Mutating a minibinder against an anti-sigma regulatory factor

Our target was an anti-sigma regulatory factor, a Ser/Thr protein kinase from Lachnospiraceae.

Here is its sequence: MVEKHELQIDATTENLQAVLDFVDEHLDRLNCSAKARMQIDIAVEEIFVNIASYAYSPETGKAILKVESDEETGMVRIALADCGIPYNPLEKGDPDVTLAAEDREIGGLGVYMVKKSMDDVLYEFKDGWNVLTLIKRC

And here is the starting minibinder: NRRPGGRRPMTPAEQRHISYLQNAAEGVRRDIAAELDGKQKELLKRFLAYLLAFIAIAIDDAQQ

Backbone model:
């Protein structure tokens, strides 16, 4: 059975917990492993905080989350969308873990964790919307 | 000889990767201590918590 659910919410750090709760409700139905749930939570938080911090700054705007899940396969697709400034976080290169650089780039590490935690991550800018899609099998 | 299903030692490459992440976590701890804005400090604390969980997963994966 394929389920589709949507949340529209102000993209603010105060709303982060509501976003995570929304996603976790759908993961509960899939009997998602603790490891996969944590990996999805890491990714959702990183992307939502990026939207809240950068998409509309210094103003506030909306984020839309769409969760699609398949109970038979355990596949989860989570799209996070905003209509702020066009921005593809995936264009940032992975941190070079072999360098002795003293540069602490938290943003690059966050996207790195997302990429390593998900089965796939896709970005599209279409019709004025940034849409980042997280794909994970539970 | 390690038994099937037991923990294996990490490779040098895996050890370097884990060490990098652990050093990054220490950097985040310093950023938390230096941060003056309460909202930003709370975001950094949340980021640290997820980074530590990510490290734990990476260690577990490396030793399977």
């Amino acid at each position: 059975m394929v389920e589709k659910h949507e949340l529209q919410i102000d993209a603010t750090t105060e709303n982060l917990q509501a976003v995570l709760d929304f996603v976790d409700e759908h993961l509960d139905r899939l009997n998602c492993s603790a490891k996969a749930r944590m990996q999805i939570d890491i990714a959702v938080e990183e992307i939502f905080v990026n939207i809240a911090s950068y998409a509309y700054s210094p103003e506030t705007g909306k984020a839309i989350l769409k969760v699609e899940s398949d109970e038979e396969t355990g596949m989860v697709r989570i799209a996070l969308a905003d209509c702020g400034i066009p921005y593809n976080p995936l264009e940032k290169g992975d941190p070079d873990v072999t360098l002795a650089a003293e540069d602490r780039e938290i943003g690059g590490l966050g996207v790195y964790m997302v990429k390593k935690s998900m089965d796939d991550v896709l970005y599209e800018f279409k019709d004025g919307w940034n849409v980042l899609t997280l794909i994970k099998r539970c | 000889n390690r038994r099937p299903g037991g923990r294996r030692p990490m490779t040098p490459a895996e050890q370097r990767h884990i060490s990098y992440l652990q050093n990054a976590a220490e950097g985040v701890r310093r950023d938390i201590a230096a941060e003056l804005d309460g909202k930003q400090k709370e975001l950094l604390k949340r980021f640290l918590a997820y980074l530590l969980a990510f490290i734990a997963i990476a260690i577990d994966d490396a030793q399977q």

All the structures and binding changes came from a computer model judging predicted interfaces, and none was measured.

The first mutant carried K39→F and I57→M. Binder K39 had formed a salt bridge with target E14, and binder I57 had rested against target K35 and M38. Following these mutations, the binder was predicted to bind much more weakly, so the starting design remained the reference, our best design so far. F39 only grazed target E14, while M57 kept target K35 and traded M38 for Q39. Losing the charge pair or the hydrophobic contact with M38 could have been responsible.

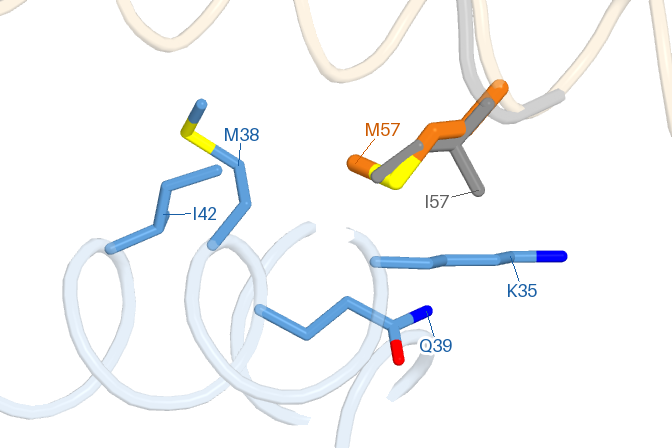
I57→M near target K35, M38, Q39 and I42, with the old side chain gray, the new one orange and target residues blue. In every panel, a dashed line is a polar contact in that particular model; only those that persist from model to model count as bonds in the text.

Next came G27→T, L51→W and I57→Y. Binder G27 had brushed target R104, L51 had lain against target L109 and M113, and I57 against target K35 and M38. These mutations were expected to leave affinity about intact, and they were not kept. In a shifted pose, T27 hydrogen-bonded to the backbone of target V97 and leaned on R104, W51 added target Y112, and Y57 kept both of the old partners. The binder's first helix gained further contacts, but its R46 and Y50 lost some, so gains and losses may have cancelled.

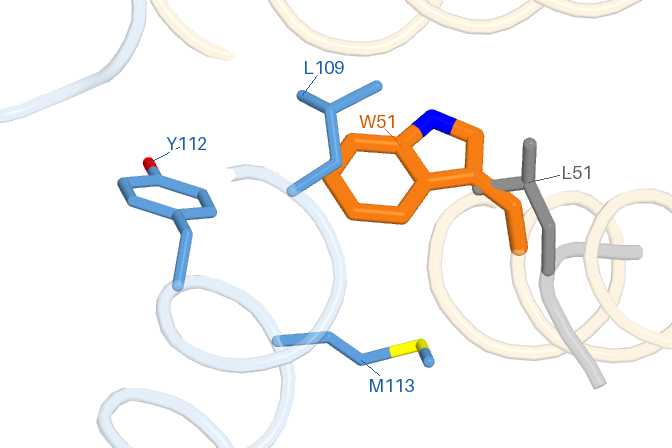
L51→W beside target L109, Y112 and M113.

The third mutant paired R46→V with F47→I in the second helix. Binder R46 had touched target L16 and formed a salt bridge with E45, while binder F47 had covered target L109, G110 and M113. In predicted binding, this mutant was severely impaired. The model could not place it reliably, so there were no new contacts to read. Plausibly, two short, branched side chains could replace neither the arginine's charge nor the ring's broad surface.

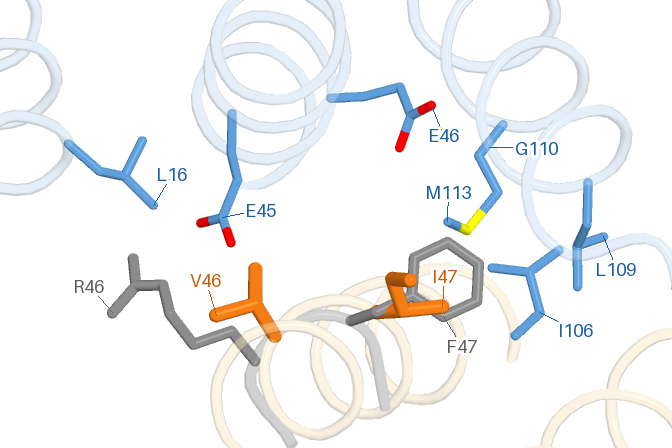
R46→V and F47→I, laid onto the reference pose, with target L16, E45, L109, G110 and M113.

Y20→M was then combined with F47→I. Binder Y20, in the first helix, had sat on target V97, and F47 on the target patch around L109. Versus the reference, this mutant was computed to bind far worse, and its position on the target was uncertain. Both mutations kept hydrophobic character but removed a ring, which suggested that shape mattered at one or both sites.

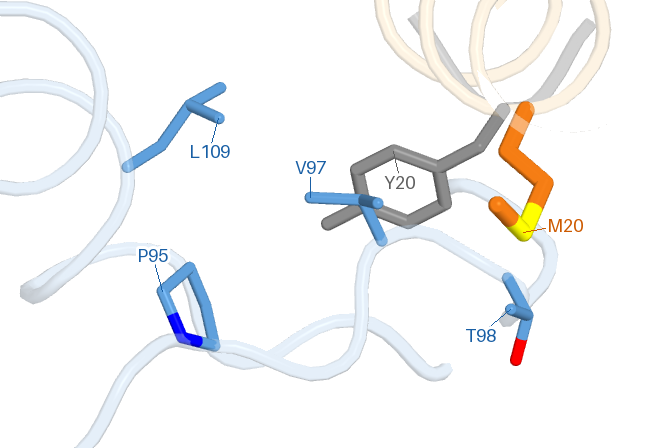
Y20→M beside target P95, V97, T98 and L109.

The fifth mutant, F47→Y with L51→V, changed two binder residues that had shared target L109 and M113. Following these mutations, predicted binding was much weaker, and no dependable pose emerged. Tyrosine may have pushed a polar hydroxyl into a hydrophobic patch, or valine, shorter and less suited to a helix than leucine, may have left a gap.

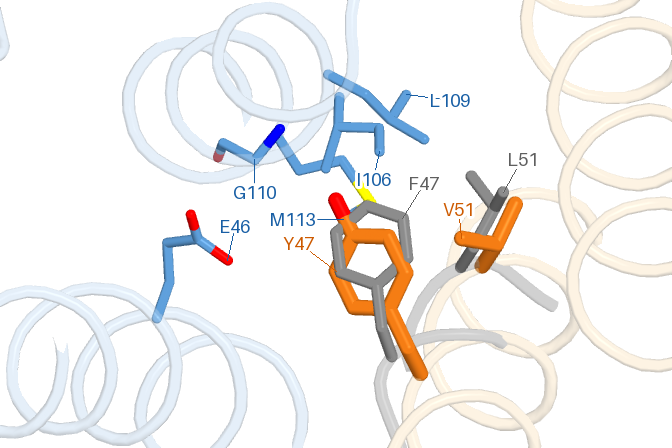
F47→Y and L51→V among target E46, I106, L109, G110 and M113.

Then came K39→N and F54→D. Binder K39 had paired with target E14, and F54 had nestled against target Y112, M113 and K116. These mutations were expected to lower affinity sharply. The model found no convincing arrangement of the complex. A small, charged aspartate seemed a poor substitute for a ring on that largely hydrophobic surface, although the loss of the lysine could also have contributed.

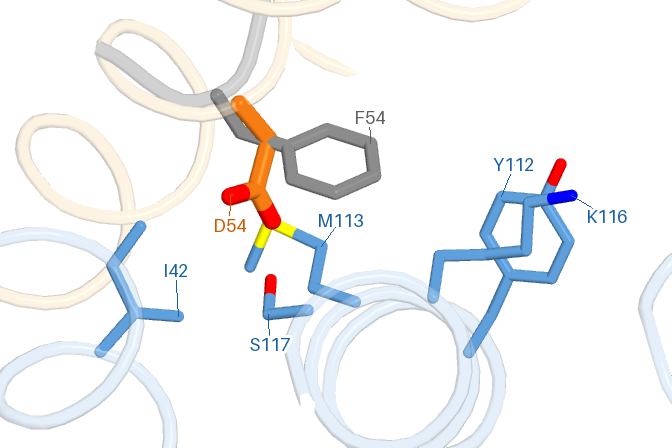
F54→D, laid onto the reference pose, with target I42, Y112, M113, K116 and S117.

The seventh mutant combined G27→K, D31→M and R46→N. Binder G27 had lain just within reach of target R104, D31 had formed a salt bridge with that arginine, and R46 another with target E45. Binding-wise, the mutant was modelled as badly impaired, with no trustworthy pose. It had given up the binder's half of both salt bridges and put a positive charge near target R104, and any of these could have hurt.

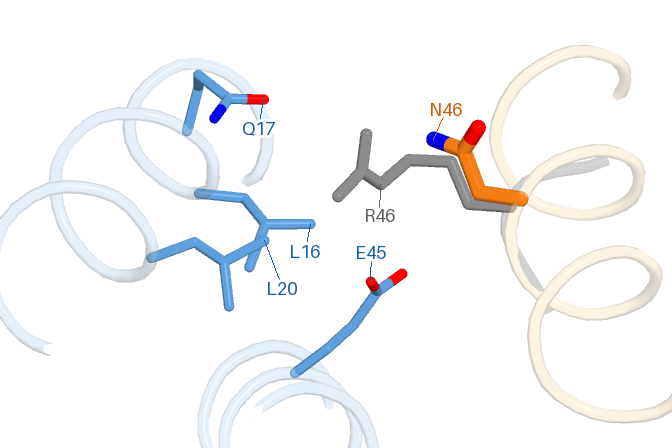
R46→N near target L16, Q17, L20 and E45.

Y20→A and I57→Y followed, at binder positions that had touched target V97 and target K35 and M38, respectively. Versus the reference, this mutant was predicted to bind far worse, and it could not be placed with confidence. The second mutant had tolerated I57→Y, albeit in different company, so suspicion fell mainly on the loss of the ring at binder position 20.

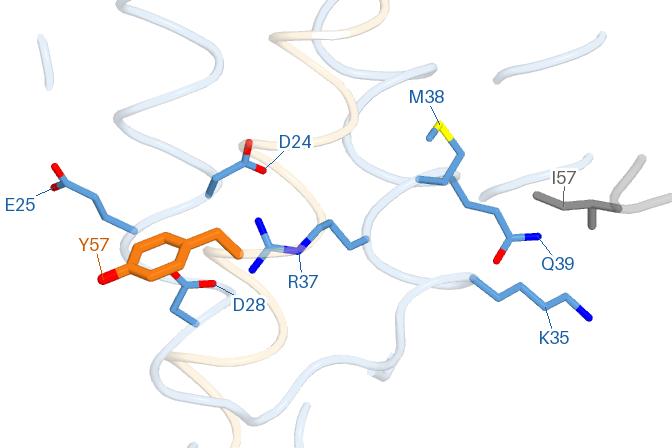
I57→Y, laid onto the reference pose, with target residues including K35, R37, M38 and Q39.

The ninth mutant carried R46→I and D61→E. Binder R46 had paired with target E45, and D61 with target K35. Following these mutations, the binder was expected to hold the target much more weakly, and its pose was unresolved. Glutamate preserved the charge at position 61, whereas isoleucine erased it at 46, making the arginine the likelier loss.

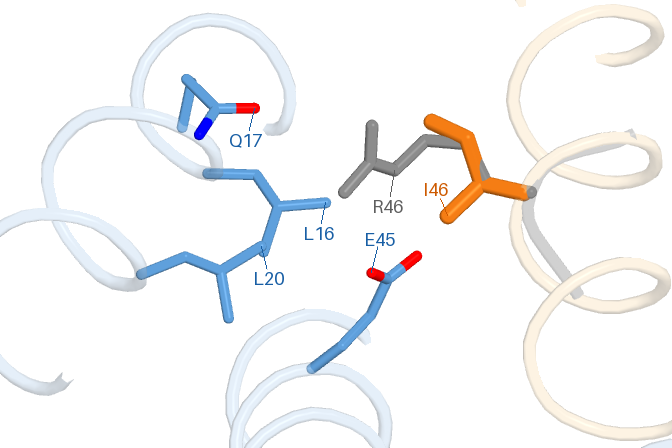
R46→I, laid onto the reference pose, with target L16, Q17, L20 and E45.

Next were L44→F, R46→K and F47→V. Binder L44 had made no lasting target contact, R46 had reached target L16 and E45, and F47 had met target L109, G110 and M113. Together the mutations were predicted to lower affinity greatly, and they left no reliable pose. Keeping a positive charge at 46 was thus not enough in this combination, perhaps because valine could not fill the space the phenylalanine had left.

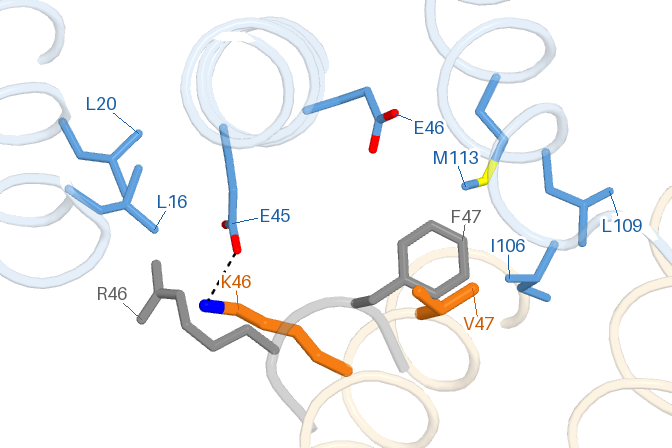
R46→K and F47→V with target L16, E45, I106, L109 and M113.

The eleventh mutant joined A24→T to L43→E. Binder A24 had skimmed target L109, and L43 had rested on target T13 and V49. Its computed binding was heavily impaired, and the model settled on no clear placement. Glutamate may have brought a charge against the target's valine, or threonine may have crowded its leucine.

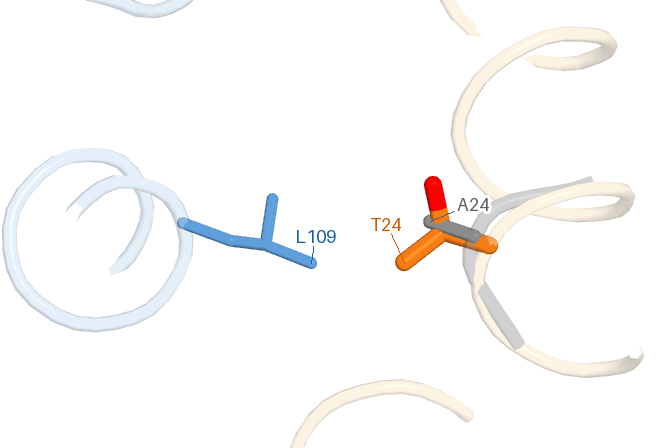
A24→T, laid onto the reference pose, beside target L109.

S19→A and D31→K came next, still on the starting design. Binder S19 had no regular partner on the target, while D31 had its salt bridge with target R104. Versus the reference, this mutant was predicted to bind better, and it became the new reference, with both mutations carried forward. A19 stayed out of contact, K31 lay against target I106, and binder Y20 picked up target P95. So that salt bridge was dispensable here. The lysine's long hydrocarbon stem may have offered useful packing, and alanine may have steadied the helix, but neither was tested alone.

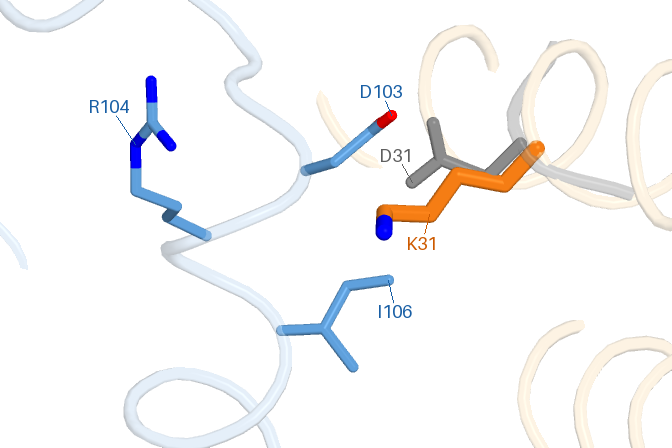
D31→K near target D103, R104 and I106.

The thirteenth mutant added A24→G and K39→G. Binder A24 had lightly touched target A101 and L109, and K39 had lain against target E14 in a salt bridge. Following these mutations, modelled binding was much weaker. G24 still brushed target L109, but G39 made no stable contact. Binder Y20 and L21 gained target Y112, while binder F54 lost it and Y50 lost target M38 and D41. A flexible glycine in each helix may have loosened the scaffold, which would fit changes so far from the mutations.

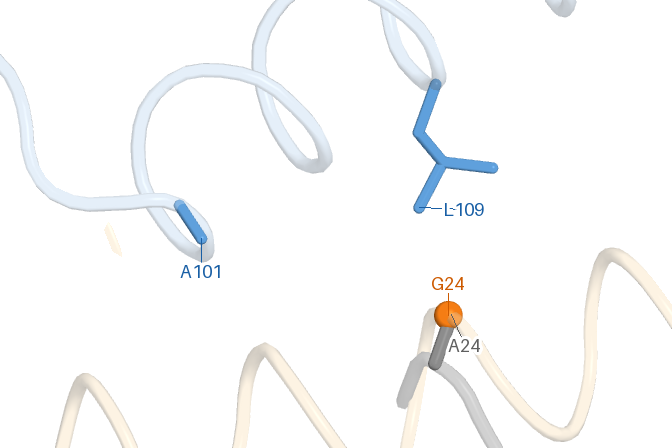
A24→G beside target A101 and L109.

Then came M10→L, Y20→F and Y50→R. Binder M10 had sat in a loop without a steady partner, Y20 had touched target P95 and V97, and Y50 had spanned target M38, D41, I42 and E45, hydrogen-bonding to that glutamate. These mutations were expected to raise affinity, and all three passed into a new reference. R50 lay along target I42, E45 and E46 and formed salt bridges with both glutamates. F20 kept its partners without the hydroxyl, L10 stayed out of contact, and binder F47 lost target G110. Matching an arginine to the acidic patch seemed the likeliest source of the gain, though no mutant isolated it.

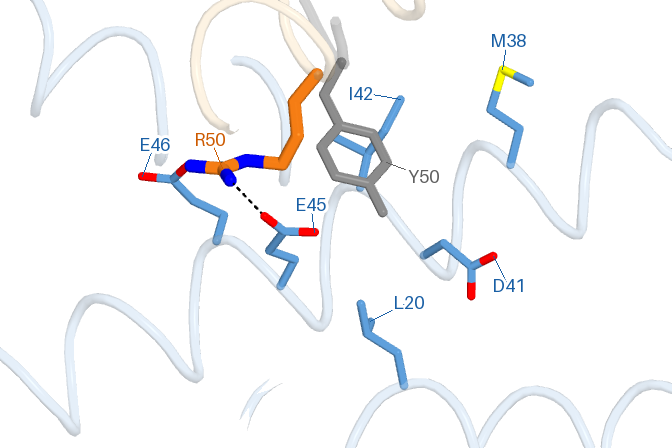
Y50→R among target M38, D41, I42, E45 and E46.

The fifteenth mutant carried Q15→K and K39→H. Binder Q15 had no persistent target contact, and in this reference K39 only grazed target E14. In predicted binding, the mutant was essentially unchanged, and the reference stood. K15 found no partner, H39 settled on target T13, and binder F47 regained target G110. With its salt bridge already gone, the lysine at 39 probably had little left to contribute.

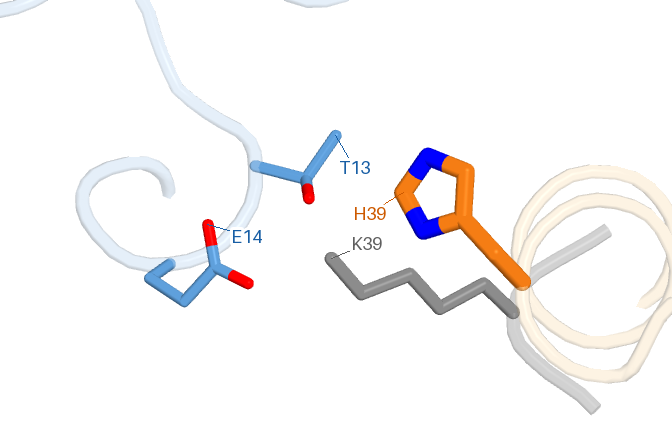
K39→H beside target T13 and E14.

A24→W, R46→K and L51→I were tried together. Binder A24 had just reached target A101 and L109, R46 had held target L16 and E45, and L51 had pressed on target L109 and M113. Versus the reference, this mutant was computed to bind far worse. The pose shifted, and W24 took up target L109 and M113, while I51 scarcely reached M113 and K46 had no steady contact. The bulky tryptophan may have pried the second helix away, although either of the other mutations could have loosened it too.

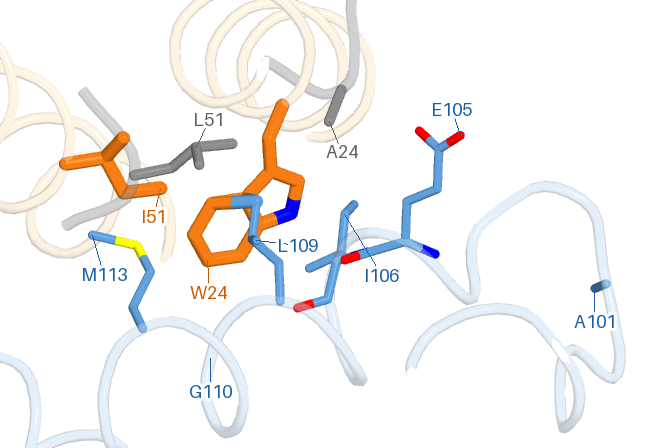
A24→W and L51→I with target A101, I106, L109 and M113.

The seventeenth mutant paired K39→H with L52→E. Binder K39 had only brushed target E14, and L52 had no consistent target contact. Following these mutations, the binder was predicted to bind about as strongly as before, and neither was kept. H39 again met target T13, and binder F47 again recovered target G110. E52 did not engage the target, which probably explained why its charge was tolerated.

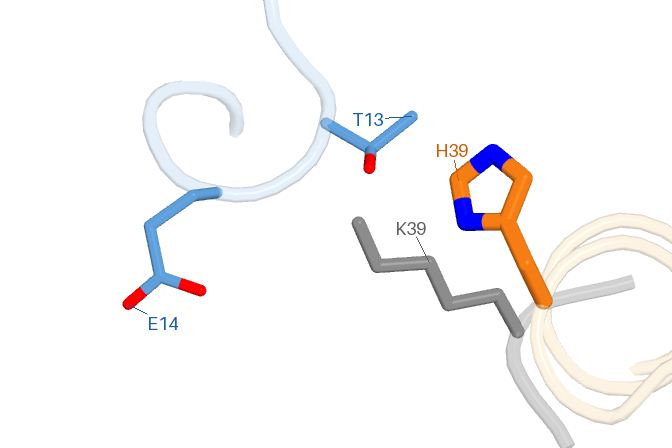
K39→H with target T13 and E14.

Q15→K, K39→H and L52→E were then combined. Of the old binder residues, only K39 had even a light contact, with target E14. The mutations were expected to leave affinity roughly intact, and the reference stayed. The contacts of H39 with target T13 and of binder F47 with target G110 reappeared, while K15 and E52 remained unengaged. Those added contacts were apparently too minor to matter.

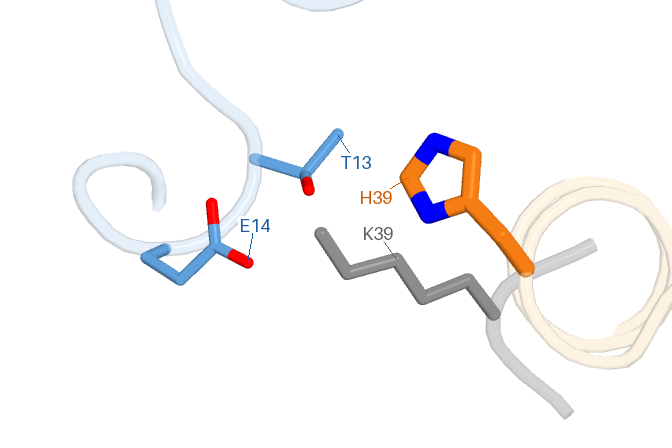
K39→H next to target T13 and E14.

The best design overall was therefore the fourteenth mutant, carrying M10→L, S19→A, Y20→F, D31→K and Y50→R. It was predicted to bind far better than the starting design, and its interface was modelled with confidence.

Here is its sequence: NRRPGGRRPLTPAEQRHIAFLQNAAEGVRRKIAAELDGKQKELLKRFLARLLAFIAIAIDDAQQ

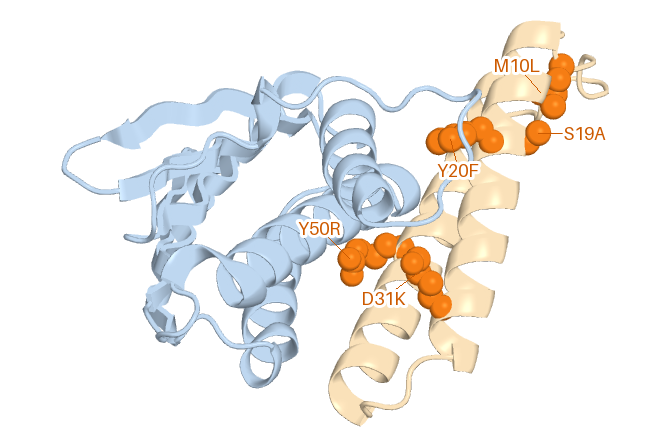
The whole final complex, with the target pale blue, the binder pale orange and side chains that differ from the start as orange spheres.

So what did this target want from a binder? The predictions favored a hydrophobic core, with binder F47, L51 and F54 covering the target surface formed by I106, L109, Y112 and M113. Beside it they favored arginines, with binder R46 pairing with target E45 and R50 with both E45 and E46. Toward the ends of that helix, the best design kept binder L43 on target T13, A53 and I57 on target M38, and an acidic D61 opposite target K35. In the first helix, the predictions favored an aromatic ring at binder position 20 against target P95 and V97, with binder H17 hydrogen-bonding to target Y112, and V28 and K31 lying against target I106.

They disfavored mutants that removed the rings at binder positions 20, 47 or 54, replaced R46, put valine or isoleucine at 51, charged position 43, or exchanged A24 for glycine or something bulkier. Binder positions 15 and 52 tolerated charge, and 39 accepted histidine once its salt bridge had gone. Because every mutant changed several residues at once, each of these preferences remained an inference from combinations.